# Nanobody mutants against a TRM5/TYW2-like methyltransferase domain-containing protein

The target is a TRM5/TYW2-like methyltransferase domain-containing protein from Thermoanaerobacteraceae.

Target sequence: MWKYVVPGIPDEYFEKDNFPMTKEEIRVLSISKLKLKEDSILWDIGAGTGSISVEAALLSNKGTVYAIEKEREGIELINKNVSKFAVTNLVTVLGEAPEVLFPLPQPDRVFIGGSGKRIQDILEVVDEKLRKKGILVANAITLETMWALTDFLKKRPYKVEVLSVSIAVSKSAGDKTMMIARNPIYIITGQKEG

Starting nanobody, numbered sequentially along the chain: QWQLVESGGGLVQAGGSLRLSCTASGRSIRNYAIGWYRQTAGNEREWVAFITTRGKAFYADSVKGRFTISRDNAKNTVYLQMNSLKPEDTAVYYCARLGPKKRTLEDALYWGQGTPVTVSS

Predicted complex (target, then binder):
Amino acid sequence: MWKYVVPGIPDEYFEKDNFPMTKEEIRVLSISKLKLKEDSILWDIGAGTGSISVEAALLSNKGTVYAIEKEREGIELINKNVSKFAVTNLVTVLGEAPEVLFPLPQPDRVFIGGSGKRIQDILEVVDEKLRKKGILVANAITLETMWALTDFLKKRPYKVEVLSVSIAVSKSAGDKTMMIARNPIYIITGQKEG
Amino acid sequence: QWQLVESGGGLVQAGGSLRLSCTASGRSIRNYAIGWYRQTAGNEREWVAFITTRGKAFYADSVKGRFTISRDNAKNTVYLQMNSLKPEDTAVYYCARLGPKKRTLEDALYWGQGTPVTVSS
Repeated sequence: MWKYVVPGIPDEYFEKDNFPMTKEEIRVLSISKLKLKEDSILWDIGAGTGSISVEAALLSNKGTVYAIEKEREGIELINKNVSKFAVTNLVTVLGEAPEVLFPLPQPDRVFIGGSGKRIQDILEVVDEKLRKKGILVANAITLETMWALTDFLKKRPYKVEVLSVSIAVSKSAGDKTMMIARNPIYIITGQKEG
Repeated sequence: QWQLVESGGGLVQAGGSLRLSCTASGRSIRNYAIGWYRQTAGNEREWVAFITTRGKAFYADSVKGRFTISRDNAKNTVYLQMNSLKPEDTAVYYCARLGPKKRTLEDALYWGQGTPVTVSS
């Protein structure tokens, strides 16, 4: 159980095996940019271990989170984390975006944590389904992905913001402390204007 | 309340063509994305194709290159042109609009009555 009223569950509290996961600091920033409402409908596209989905579900306790993941191993990890944090408002969706998105309820919030080569098709469906004044947040680790996101959103009626985030975290080594840098990440936020 | 009605199904030999129609009554389809699904006996409905309000089309891998989805907003109709038909395309075909603002998956789509397609070898 997460006993705090804010996001930021430590990474080690999640079941992750070797599956990629959004790190705590980036997860907190991403959730902040989502501006979740108590009753939000969120699509977490490329949910992985479900860390974004779990934290979002705890914050939007009258809403619903759809955790979309194409790998069965990922779905299994999401279910373990759902059980571990006693989440009741999260629905797992096994399948590849964008096709698996078509029947889902219309979201007011979308997070894209992993895009693969399907980012353009995913964005077309997200733009179709996202409510007016809805918010999209995406993480990008490559300039190509950041460009694809910003180019798509700027050609449409979205208010777009890009954060460039660099994080270094301390690590103990005997009696000394080292700073361990992480790869820079871009957080792209698009608010649909109308 | 409005309805979607499928038509154009039938019996066709392998390699042949059919064009399915999905016509809406009561409301314009102009502001709705429309999909085609199909179902064989004893199986879940399978997504086939989808067209956005802006006309962007998406297809299942099993039908890419053979099927074309299009929309005619003036006739309030979405078409599925099915070419190079195979026996495995035999199914009841349903059109659906993307679901409402509901919170559950069972409320996600509005379905038509279906039109049967049989492809003989």

All structures and binding outcomes here are computational predictions, and none has been measured.

## F50->N

F50->N, in the nanobody's CDR2, is predicted to diminish binding. It trades an aromatic ring for a small polar amide, but neither version has a reliably modelled complex, so contacts cannot explain the loss. The starting design remains the incumbent, the best design so far and the parent of the next mutant.

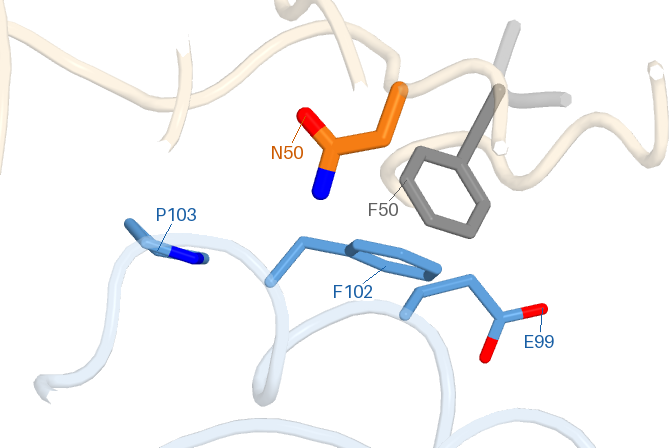
F50->N beside target E99, F102 and P103, with the old side chain in gray, the new one in orange and target residues in blue. In every panel, a dashed line is a polar contact in that particular model; only those that persist from model to model count as bonds in the text.

## K102->A

In CDR3, K102->A is predicted to boost binding, and this mutant becomes the incumbent. The nanobody now takes a defined position, with A102 only grazing target I41, P105, Q106 and R131. Alanine contributes little contact, so the benefit may come from removing a long, positive side chain near target R131.

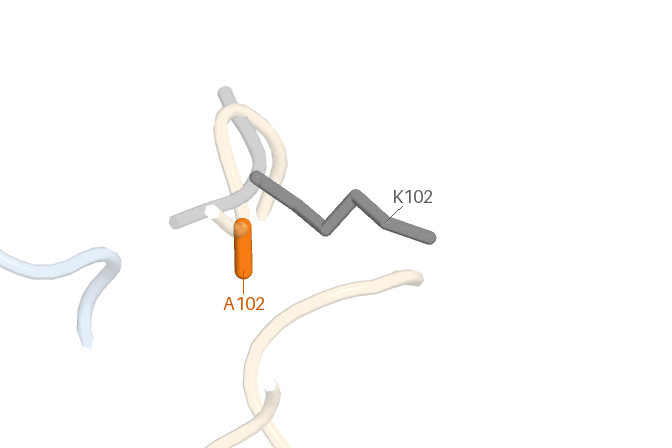
K102->A, with no target residue close enough to be drawn.

## R54->T and R103->G

Together, R54->T in CDR2 and R103->G in CDR3 sharply diminish predicted binding. In the incumbent, R54 forms a salt bridge with target D127, though it also lies near the like-charged target R156. Binder R103 hydrogen-bonds to the backbone of target D39 and rests against target I41. Without these arginines the mutant cannot be placed with confidence. The short replacements probably cannot reach the same partners, but their separate effects are unknown.

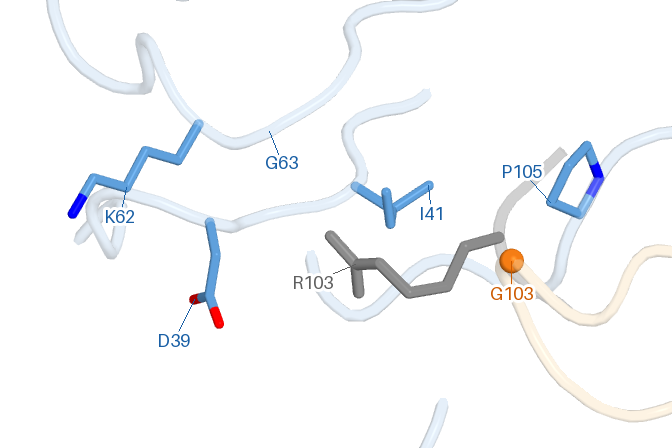
R103->G with target D39, I41, K62, G63 and P105.

## A108->V

The CDR3 mutation A108->V is expected to diminish binding. Binder A108 sits against target P105, whereas the valine mutant has no dependable binding geometry. A branched side chain may be too bulky for a spot where a methyl group fits.

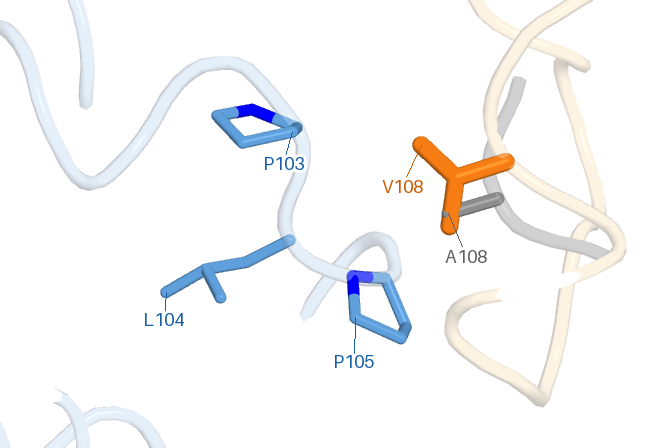
A108->V beside target P103, L104 and P105.

## T53->S and L98->D

Pairing T53->S in CDR2 with L98->D in CDR3 is predicted to boost binding greatly, and both mutations join K102->A in the incumbent. Binder S53 keeps threonine's backbone and side-chain hydrogen bonds to target E128, giving up only the packing against it.

Binder L98 lies against target Q106 and K129 but offers nothing to their polar ends. Aspartate keeps the K129 packing and adds a salt bridge to that lysine and a hydrogen bond to Q106. This polar match is a plausible source of the gain, although the mutant does not separate the two mutations.

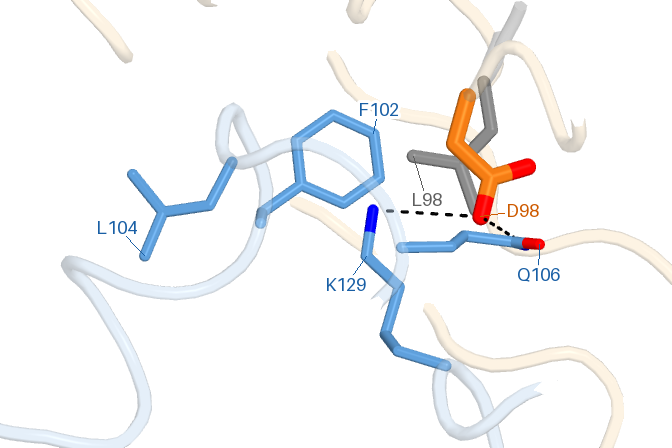
L98->D among target F102, L104, Q106 and K129.

## A33->T and K101->Q

Predicted binding diminishes steeply with A33->T in CDR1 and K101->Q in CDR3. Binder A33 touches target F102 and E128 and makes a backbone hydrogen bond to E128, while binder K101 only brushes target R131. The mutant's placement is uncertain. Crowding by threonine at the closely packed position 33 is a reasonable guess, but K101->Q may also matter.

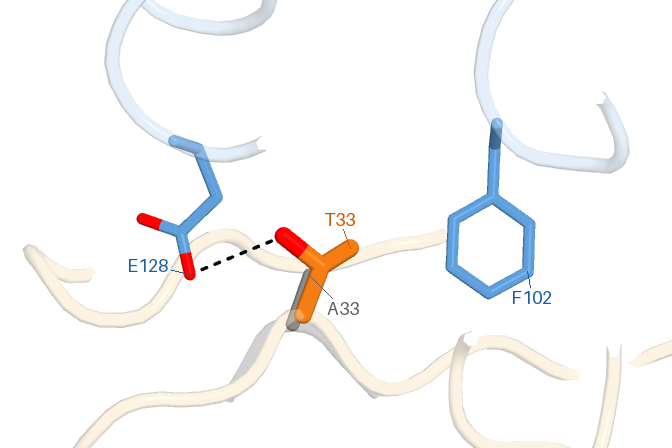
A33->T with target F102 and E128.

## R103->Y and A108->Y

The CDR3 mutations R103->Y and A108->Y are predicted to diminish binding severely. Binder Y103 loses arginine's hydrogen bond to target D39 and its packing with target I41, and merely skims target R131. Removing the like charge near R131 evidently does not compensate. Binder Y108 gives up target P105 and finds no stable partner.

The interface also shifts: binder W47 and F58 replace A33 and Y37 against target F102, and binder F50 leaves target V125. The rings may displace the nanobody, though neither can be blamed alone.

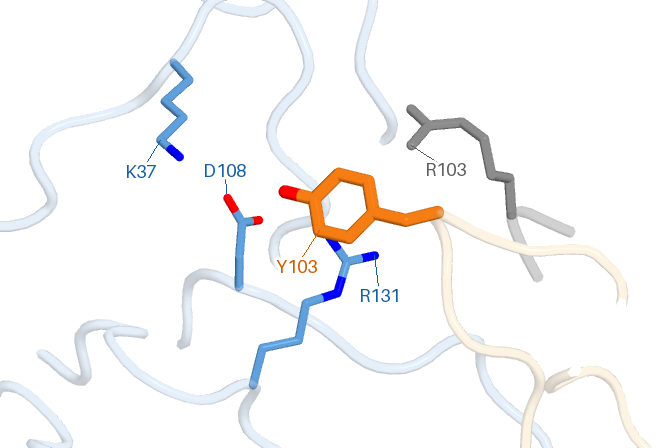
R103->Y with target K37, D108 and R131, the old binder overlaid on the new pose.

## P100->H and L109->W

A mutant carrying P100->H and L109->W, both in CDR3, shows diminished predicted binding. The backbone hydrogen bond from binder P100 to target R131 disappears, and histidine makes only glancing contact with target Q106. Binder W109 keeps leucine's packing with target F102 and P103 and adds a hydrogen bond to the F102 backbone.

The shift around target F102 and V125 recurs, and binder T52 gains contact with target E128. The lost bond and the rearrangement may outweigh what tryptophan adds.

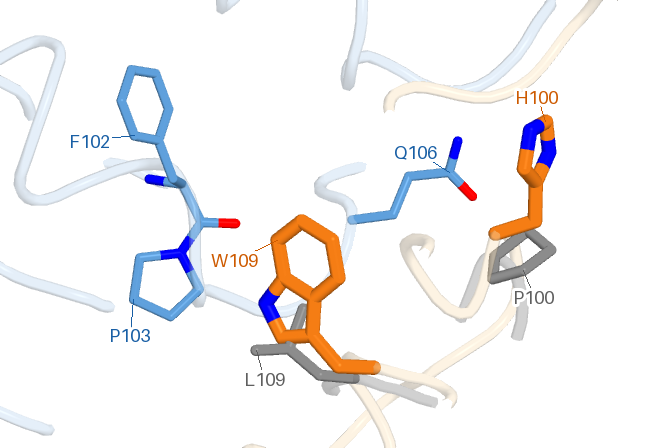
L109->W and P100->H with target F102, P103 and Q106.

## L105->F

L105->F in CDR3 is predicted to diminish binding markedly. Leucine nestles against target Y66 and L104, but phenylalanine retains only L104. Binder A33 and L109 also lose target F102 as binder W47 gains it, and binder F50 loses target V125. Since both side chains are hydrophobic, shape is the likely problem.

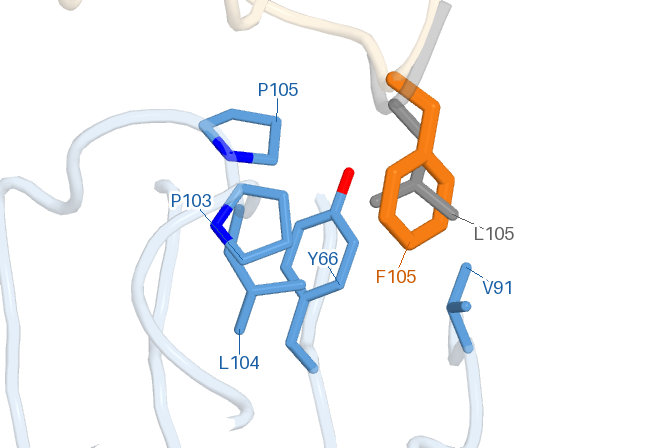
L105->F among target Y66, V91, P103, L104 and P105.

## D98->A

In CDR3, D98->A greatly diminishes computed binding. The salt bridge to target K129 and the hydrogen bond to target Q106 both vanish, and alanine scarcely reaches K129. This single mutation isolates the aspartate's value. Taken with the earlier leucine, it suggests that the site rewards charge and polarity over nonpolar contact.

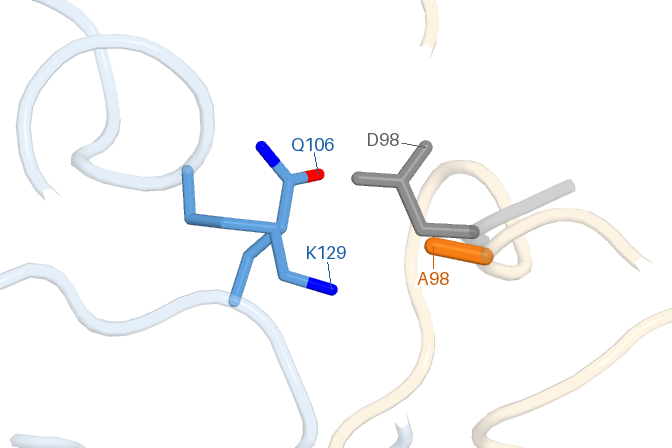
D98->A with target Q106 and K129.

## F58->D

F58->D in CDR2 is predicted to diminish binding heavily. The incumbent's ring lies across target P98, E99, D121 and V125, all in helices, and without it no convincing complex emerges. Aspartate removes a broad packing surface and may also be repelled by the two acidic residues.

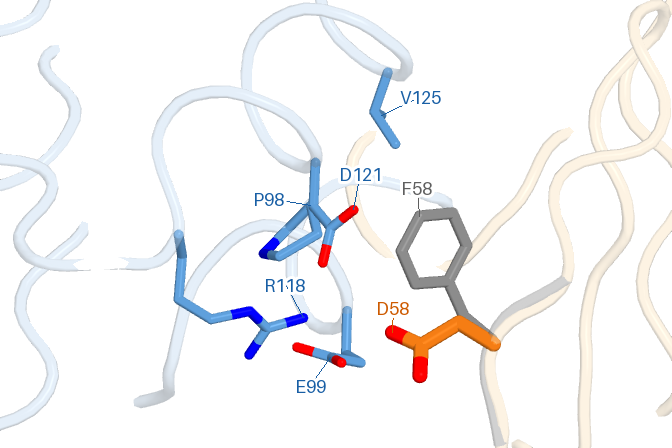
F58->D overlaid on the earlier design's pose, with target P98, E99, R118, D121 and V125.

## F58->N

At the same position, F58->N is also predicted to diminish binding heavily, again leaving the nanobody's placement unresolved. Asparagine is neutral, so charge repulsion cannot account for both results. Their likelier common cause is the loss of the ring's packing against the target helices.

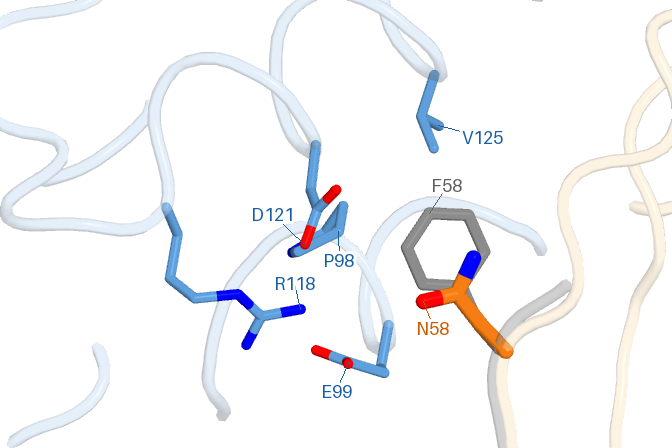
F58->N overlaid on the earlier design's pose, with target P98, E99, R118, D121 and V125.

## A33->G

A33->G in CDR1 gives a large predicted boost to binding and enters the incumbent. Glycine keeps the backbone hydrogen bond to target E128 while shedding alanine's packing with target F102 and E128. Binder W47 replaces Y37 against target F102, and binder F50 moves from target V125 to E128 and K129. Binder D98 loses its hydrogen bond to target Q106, so that bond appears dispensable.

Removing the methyl group may let the nanobody settle better against the helix bearing E128. That would also fit the loss in the mutant containing A33->T.

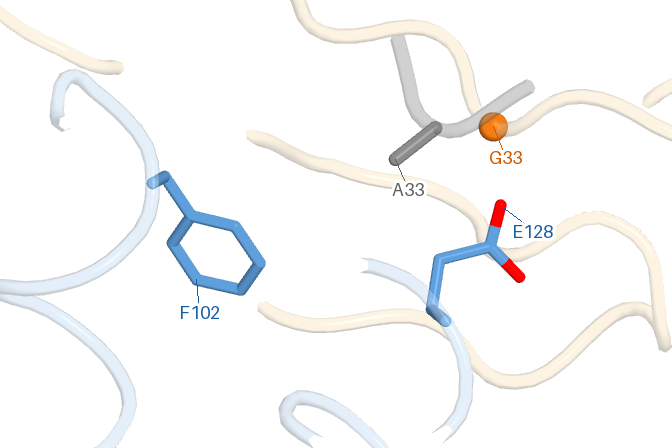
A33->G with target F102 and E128.

## K56->N

K56->N in CDR2 leaves predicted binding essentially unchanged, so the incumbent keeps lysine. A salt bridge to target D121 gives way to a hydrogen bond with target E124, and binder R54 gains a salt bridge to target D127. These exchanges along the acidic helix may roughly cancel.

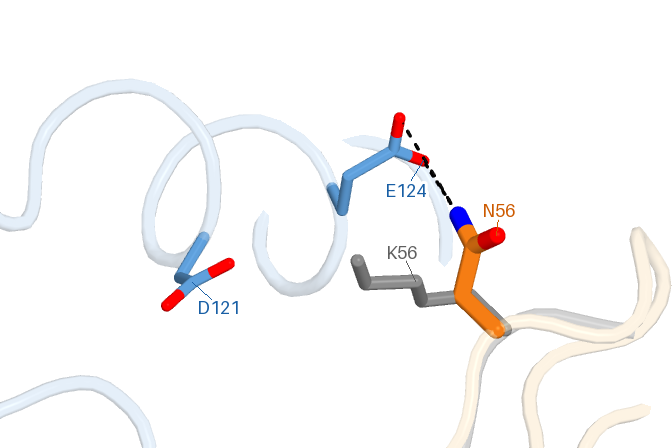
K56->N with target D121 and E124.

## A102->L

A102->L in CDR3 is expected to diminish binding substantially. Alanine lightly touches target I41, P105 and R131, while leucine holds no consistent contact. Binder R103 loses its bond to the target D39 backbone and binder A108 loses target L104, although binder Y37 gains a hydrogen bond to the target F102 backbone. Both leucine and lysine fare worse than alanine here, suggesting that bulk disturbs how CDR3 sits.

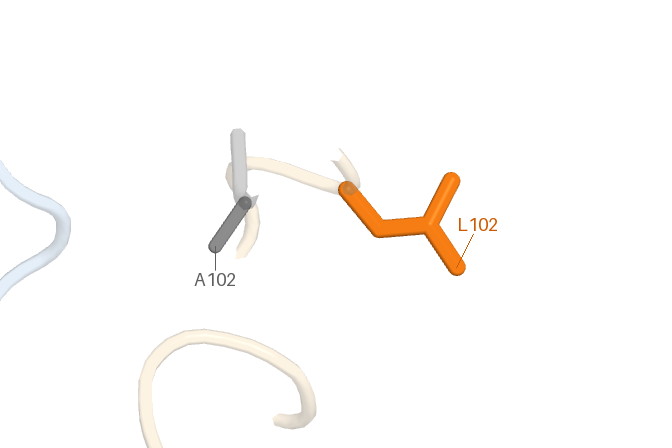
A102->L, with no target residue near enough to be drawn.

## The final design and what the target favors

The best design overall carries A33->G, T53->S, L98->D and K102->A. It has a confidently modelled interface and is predicted to bind far better than the start.

Final sequence: QWQLVESGGGLVQAGGSLRLSCTASGRSIRNYGIGWYRQTAGNEREWVAFITSRGKAFYADSVKGRFTISRDNAKNTVYLQMNSLKPEDTAVYYCARDGPKARTLEDALYWGQGTPVTVSS

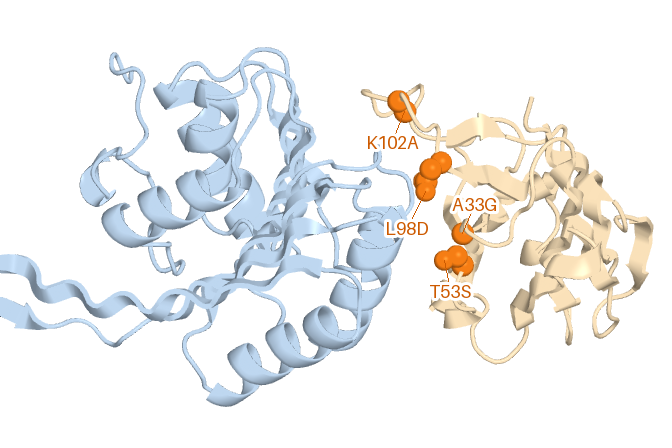
The whole final complex, with the target in pale blue, the binder in pale orange and side chains that differ from the start as orange spheres.

The predictions favor aromatic packing around target F102, supplied by binder F50, F58 and framework residue W47. Beside it, they favor polar partners for the end of a target helix: binder G33 and S53 hydrogen-bond to target E128, and the acidic binder D98 pairs with target K129. Binder position 56 accepts either lysine or asparagine.

In CDR3, the favored arrangement lays aliphatic L105, A108 and L109 along the target's P103 to P105 loop, with binder L105 also meeting target Y66. Binder P100 makes a backbone hydrogen bond to target R131, and the long binder R103 reaches target D39, I41 and Y66. Positions 53, 100, 103 and 109 are mutated only in pairs, so their individual needs are less certain.

The predictions also favor keeping binder positions 33, 102 and 108 very small. They argue against added bulk there, a ring at 105, small polar residues at 50 or 58, and losing the negative charge at 98.